Student: Which surface of the target does this nanobody cover?

Tutor: A patch of loops and neighbouring helices on nitrogen regulatory protein P-II from Fusobacteriaceae. Structures and outcomes here all come from computation, not from experiment.

Student: The target sequence is MEEYKLLRIICDSSLEDELVGILAGEGIEEYTIFPSLKGSWEKTKKHLDNHVWPGTDSIIFTVLEKNRCEKIIEKFKMKKESMDYYITFKILVTSVDLYLK

The starting binder is QVQLQESGGGLVQAGDSLRLSCAASGRTSSIIIMGWFRQAPGKEREFVAGIEAKNGITHYADFVKGRFTISRDNVKNTVYLQMNSLKPEDTAVYYCAARVFERVGGKLTFENYWGQGTQVTVSS

In silico complex, binder last:
């Protein structure tokens, strides 16, 4: 029985290419990107900088088989832990009841 | 490392125009957004205008309201700020700034790089 997960990554637009590269490194080549979005995540932490920059967000959206999704989440978790600064990088996973390919 | 060099400041009368330029050099491929901040005496630096490197989206502070236009020459890694209809309250030191991806101590971080600033003085 195949179990599918919907993966949504909400990130600062500056991270988009790097995160797509991680997907490609795991052989994941099918996804949709919602680019250049207005967003308001981690609002309180935006004001810790002495100089506030505006910016945009991206959402990377894909559907993966459960085991493959678990592997990519581990890679993204490692990437998130490698960052020494504050930036929008959220990972959401939900179950997919039906996937008509 | 990114270095920023501004030019174009000066003394003008209210209603005049000025064009500021900022050339970036060094590891410019890591620049996320370039733009301008300003600082009047006794005030904090405040954002004026910026342009995102990846998508070209421009951002303006509310006080700009169509008077200033930011643009970019990607080949030269140079941004321009066209300032029209200048007012005395626009008097400030204008700083070119870039926000950059950098690896610091084995971790990725965002760093801000600043030019030395150029004085814009608008007399009434």

Numbering runs sequentially along each chain, without an antibody scheme. Binder Gly35 grazes target Trp53, and Ile57 grazes target Ser36 and Thr56. Does G35E+I57K compromise recognition?

Tutor: Yes, predicted recognition is severely compromised, and no reliable pose emerges. Burying a charge beside Trp53 may be costly, though either edit could be responsible.

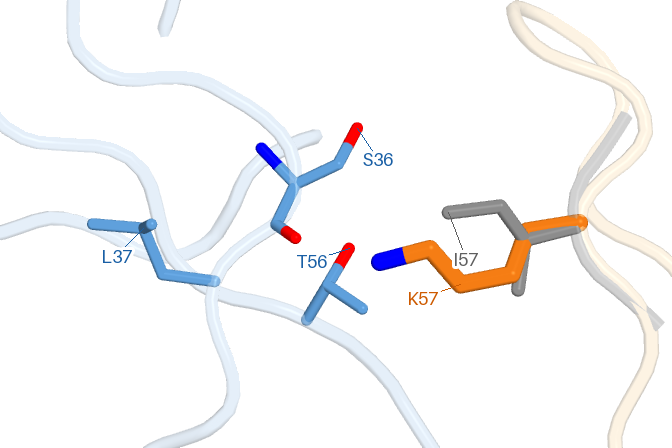
I57K overlaid on the starting pose near target Ser36 and Thr56, with the old side chain gray, the new orange and target residues blue. Each close-up shows one of several predicted models, with close polar atoms joined by dashes; the discussion ignores those that don't recur across predictions.

Student: Binder His59 rests on target Pro54 and Gly55. Lys107 hydrogen-bonds to the target's Glu81 backbone and touches Ser82 and Asp84. Will predicted binding be less tight after H59I+K107Y?

Tutor: No, about equally tight in the model, so the baseline stays. Ile59 only brushes Pro54, while Tyr107 lies against Ser82 and Met83. Binder Arg99 gains a salt bridge to target Asp12, perhaps offsetting lost contacts.

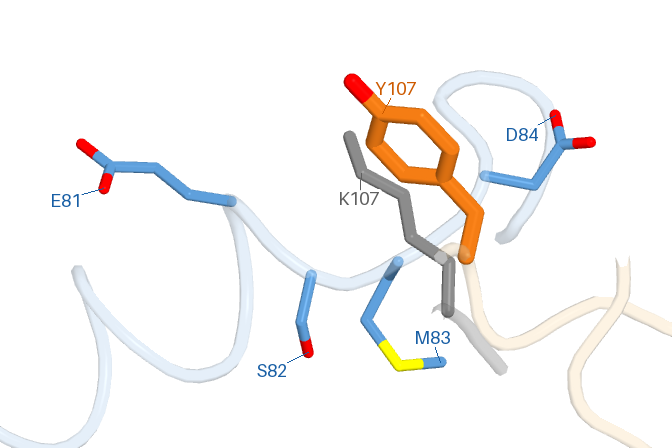
K107Y beside target Glu81, Ser82, Met83 and Asp84.

Student: Binder Ile33 presses on target Trp53, which Met34 scarcely reaches. Does I33L+M34I help or harm?

Tutor: Neither, really, by prediction. Both positions keep their relationship with Trp53, as suits swaps between similar hydrophobic residues.

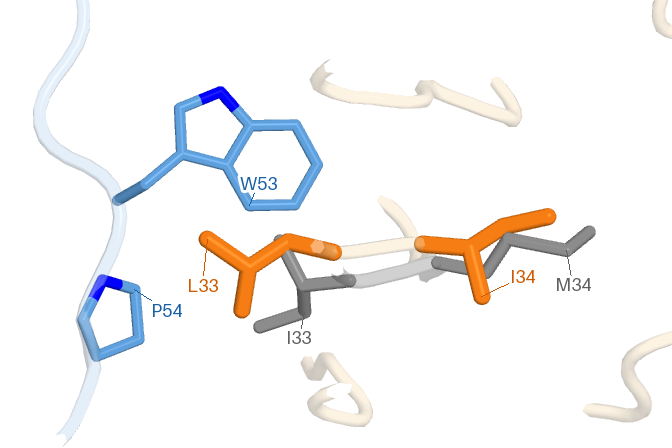
I33L+M34I near target Trp53 and Pro54.

Student: How does I33W+G35L, at two binder positions bordering target Trp53, affect recognition?

Tutor: Predicted recognition suffers, and the placement becomes uncertain. Together, the larger side chains may crowd the space Trp53 occupies.

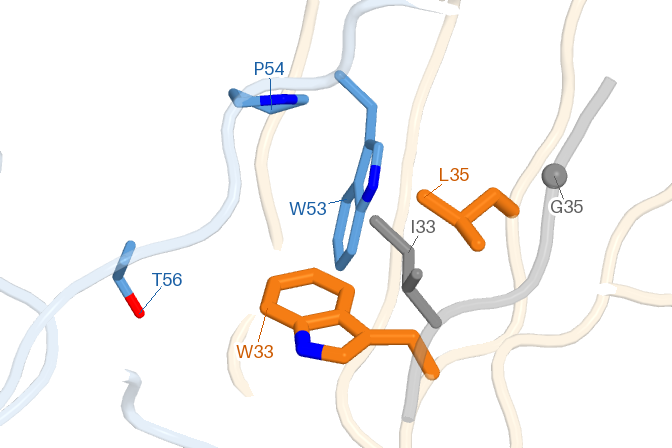
I33W+G35L near target Trp53, Pro54 and Thr56.

Student: Binder Asn55 hydrogen-bonds to target Ser36 and Thr56. Leu108 pairs backbones with target Ser82 and touches Tyr85. Is N55D+L108V predicted to make the binder less sticky?

Tutor: Yes, it is computed to be less sticky, with no dependable pose. Aspartate lacks asparagine's side-chain hydrogen-bond donor, and valine has a shorter reach; either might matter.

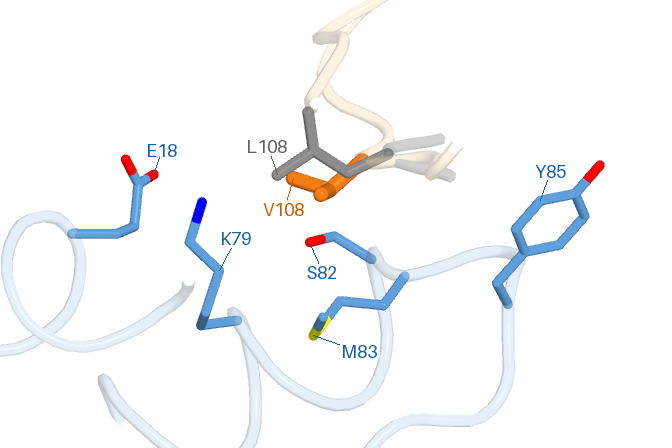
L108V near target Ser82, Met83 and Tyr85.

Student: Binder Arg99 lies against target Trp53, and Ala98 skims it. Would A98F+R99E be expected to bind less well than the baseline?

Tutor: Yes, weaker binding is predicted, and the model settles on no pose. Glutamate probably suits an aromatic face and nearby target Asp12 poorly, but the bulky phenylalanine could contribute.

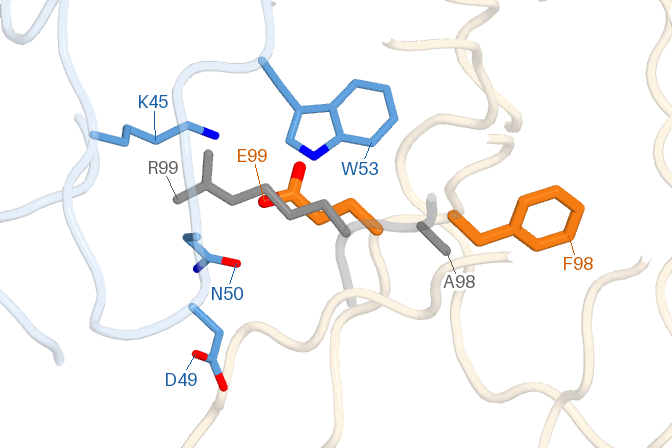
A98F+R99E near target Asn50 and Trp53.

Student: Binder Asn112 hydrogen-bonds to target Trp53, while Ile57 sits lightly by target Ser36 and Thr56. Does I57V+N112D compromise recognition?

Tutor: No, predicted recognition improves greatly, and this mutant becomes the baseline. Asp112 keeps the hydrogen bond and also nestles against Trp53, while Val57 remains peripheral. Binder Thr109 gains a hydrogen bond to target Asp84, and Leu108 meets target Met83. CDR3 may seat better, though neither edit can be credited alone.

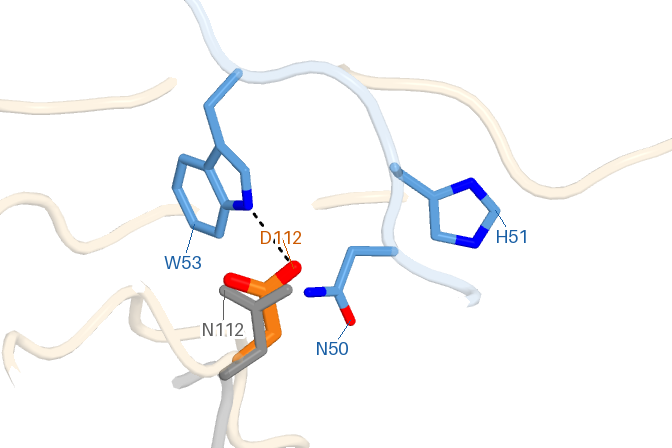
N112D beside target Asn50, His51 and Trp53.

Student: Binder Lys54 forms salt bridges with target Glu16 and Asp17. Phe101 contacts target Ser14, Leu15, Met83 and Ile87. Will modelled binding be less tight after K54E+F101N?

Tutor: Yes, far less tight by prediction, with no credible pose. Glu54 would face like charges, and Asn101 would cover a largely hydrophobic patch poorly.

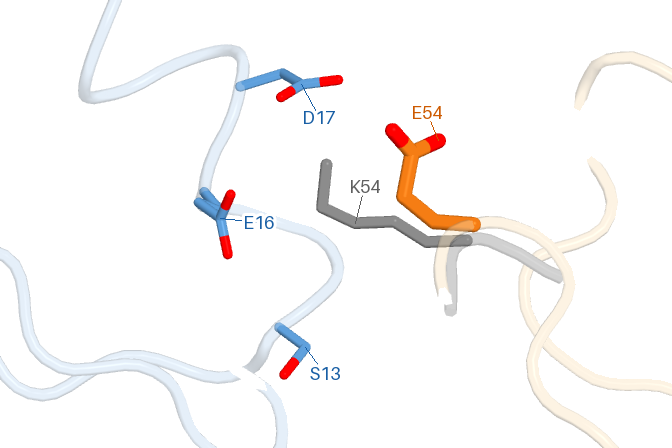
K54E near target Ser13, Glu16 and Asp17.

Student: Binder Glu52 touches target Gly55 and hydrogen-bonds to Thr56's side chain and backbone. With Phe101 on that hydrophobic patch, does E52H+F101H help or harm?

Tutor: It harms predicted binding greatly, leaving the pose unresolved. Histidine may neither reproduce glutamate's hydrogen bonds nor match phenylalanine's nonpolar surface.

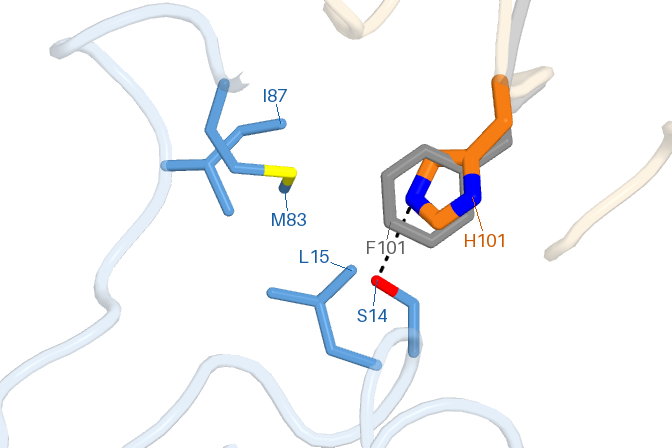
F101H near target Ser14, Leu15, Met83 and Ile87.

Student: Binder His59 covers target Pro54 and Gly55, and Glu111 has no consistent target partner. What does H59V+E111I do to recognition?

Tutor: Recognition suffers badly in the model. Val59 retains Pro54, and Ile111 makes no lasting contact. These contacts don't explain the drop; since isoleucine at 59 was tolerated, an indirect effect of position 111 on CDR3 is possible.

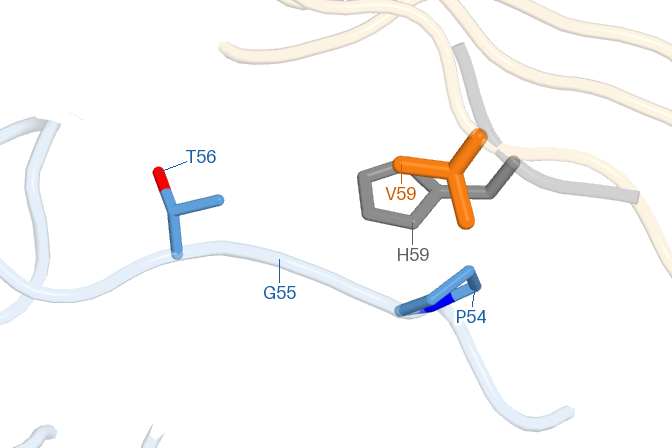
H59V beside target Pro54, Gly55 and Thr56.

Student: Binder Ala97 touches target Trp53, and Arg103 sits near the like charge of target Lys79. Is A97V+R103K expected to be less sticky?

Tutor: Yes, less sticky, as computed. Val97 still touches Trp53, and Lys103 has no steady partner. Binder Asp112 loses its packing against Trp53, and Thr109 its bond to target Asp84, so CDR3 may have shifted.

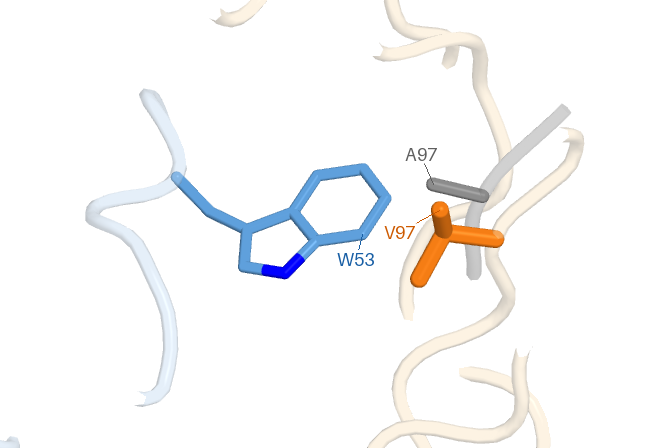
A97V beside target Trp53.

Student: Binder Ile32 rests on target Ser14, and Thr109 touches and hydrogen-bonds to target Asp84. Would I32T+T109S be expected to bind less well than the baseline?

Tutor: No, better binding is predicted, making this the baseline. Thr32 keeps the Ser14 contact and Ser109 the hydrogen bond. Binder Arg99 bridges to target Asp12, and Phe47 gains a contact with target Trp53. Smaller side chains may fit these polar partners more comfortably.

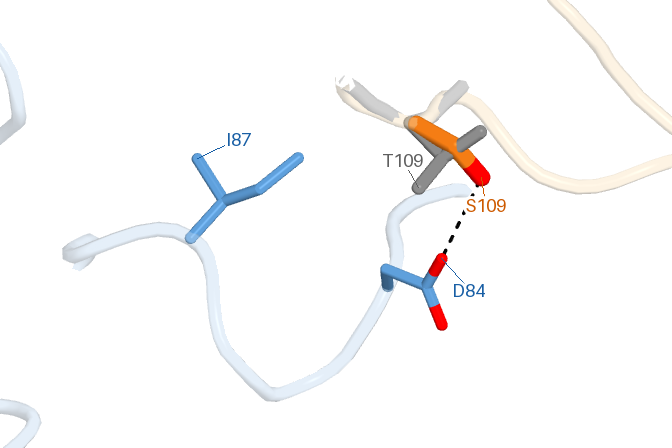
T109S near target Asp84 and Ile87.

Student: Binder Lys54 pairs with target Glu16 and Asp17, and Arg99 engages target Asp12 and Trp53. Does K54N+R99P compromise recognition?

Tutor: Yes, severely, in the prediction. Asn54 hydrogen-bonds to the target's Ser13 backbone and Pro99 still touches Trp53, but the salt bridges vanish. That loss probably matters, and proline may also distort CDR3.

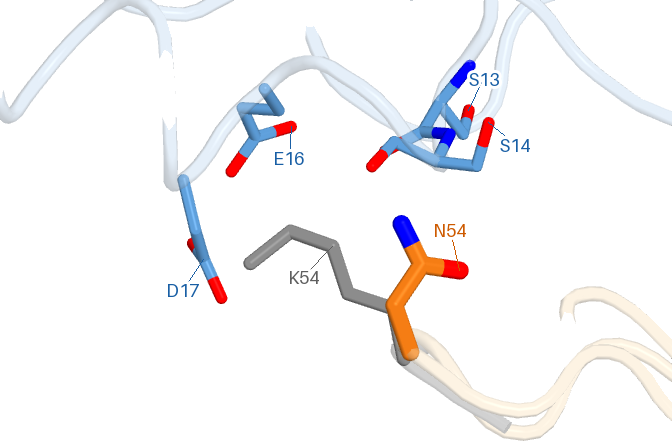
K54N near target Ser13, Glu16 and Asp17.

Student: Binder Ile33 and Asp112 both lie against target Trp53, with Asp112 also hydrogen-bonding to it. Is I33L+D112S predicted to bind less tightly?

Tutor: No, about equally tightly in the model, and the baseline stands. Leu33 keeps the packing and Ser112 the hydrogen bond, suggesting that position 112 needs no charge.

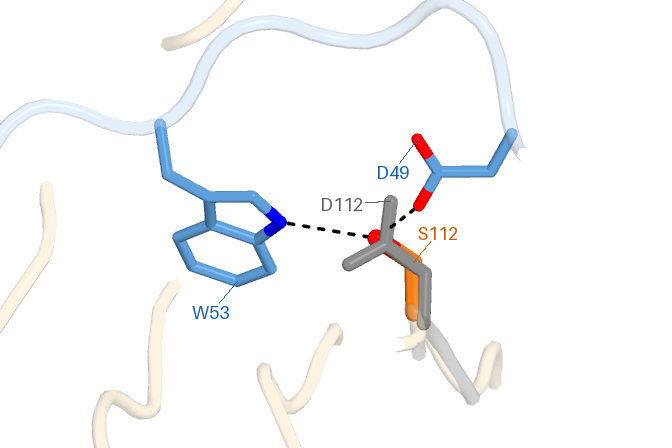
D112S near target Asp49 and Trp53.

Student: Binder His59 meets target Pro54 and Gly55, while Ala98 hardly reaches target Trp53. Does H59N+A98N help or harm?

Tutor: Neither, really, as modelled. Asn59 retains Pro54 and Asn98 stays marginal, so neither original side chain seems essential.

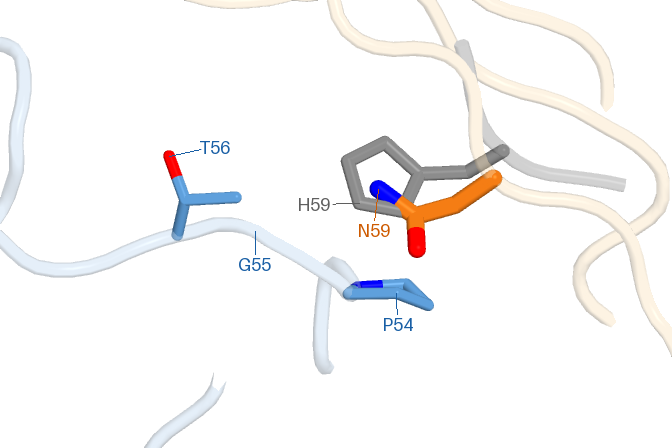
H59N beside target Pro54, Gly55 and Thr56.

Student: Binder Gly35 grazes target Trp53, and Arg103 now grazes target Ser82. How does G35Y+R103P affect recognition?

Tutor: Predicted recognition looks essentially the same. Tyr35 packs against Trp53 and hydrogen-bonds to the target's Pro54 backbone, while Pro103 has no stable contact. Binder Ile33, Phe47 and Arg99 lose their packing on Trp53, so tyrosine seems to trade contacts. Size alone evidently doesn't exclude a residue at 35.

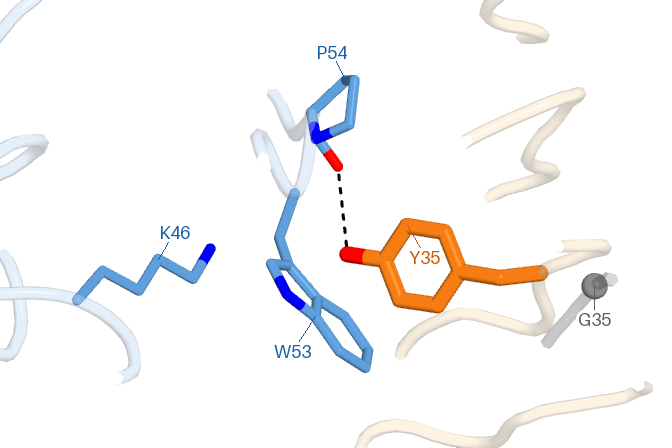
G35Y near target Lys46, Trp53 and Pro54.

Student: Which design comes out best overall?

Tutor: The one carrying I32T+I57V+T109S+N112D, predicted to bind far better than the start, with a confidently modelled interface. Its sequence is QVQLQESGGGLVQAGDSLRLSCAASGRTSSITIMGWFRQAPGKEREFVAGIEAKNGVTHYADFVKGRFTISRDNVKNTVYLQMNSLKPEDTAVYYCAARVFERVGGKLSFEDYWGQGTQVTVSS

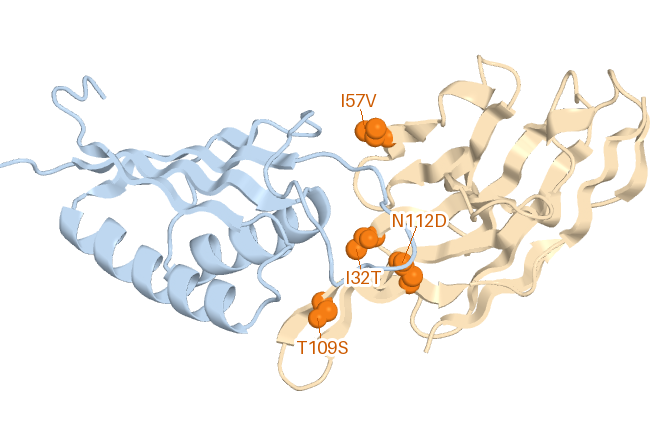
The final complex, with the target pale blue, the binder pale orange and side chains differing from the start as orange spheres.

Student: What does this target want from a binder?

Tutor: The predictions favor a snug pocket for target Trp53, lined by binder Ile33, Phe37, Phe47, Ala97 and Arg99, with a small hydrogen-bond acceptor at 112. Framework Arg45 and Trp114 flank target His51.

Around that pocket, they favor binder Lys54 and Arg99 facing target acids, Glu52 and Asn55 hydrogen-bonding to target Thr56, and Phe101 covering target Leu15, Met83 and Ile87. Binder Leu108 supplies backbone hydrogen bonds, and small hydroxyl residues suit 32 and 109.

Because the edits came in pairs, individual effects remain inferences. Still, the predictions argue against removing the positive charges at 54 and 99, making 101 polar, enlarging 33 and 35 together, or assuming that a residue without steady contacts, such as Glu111, is free to change.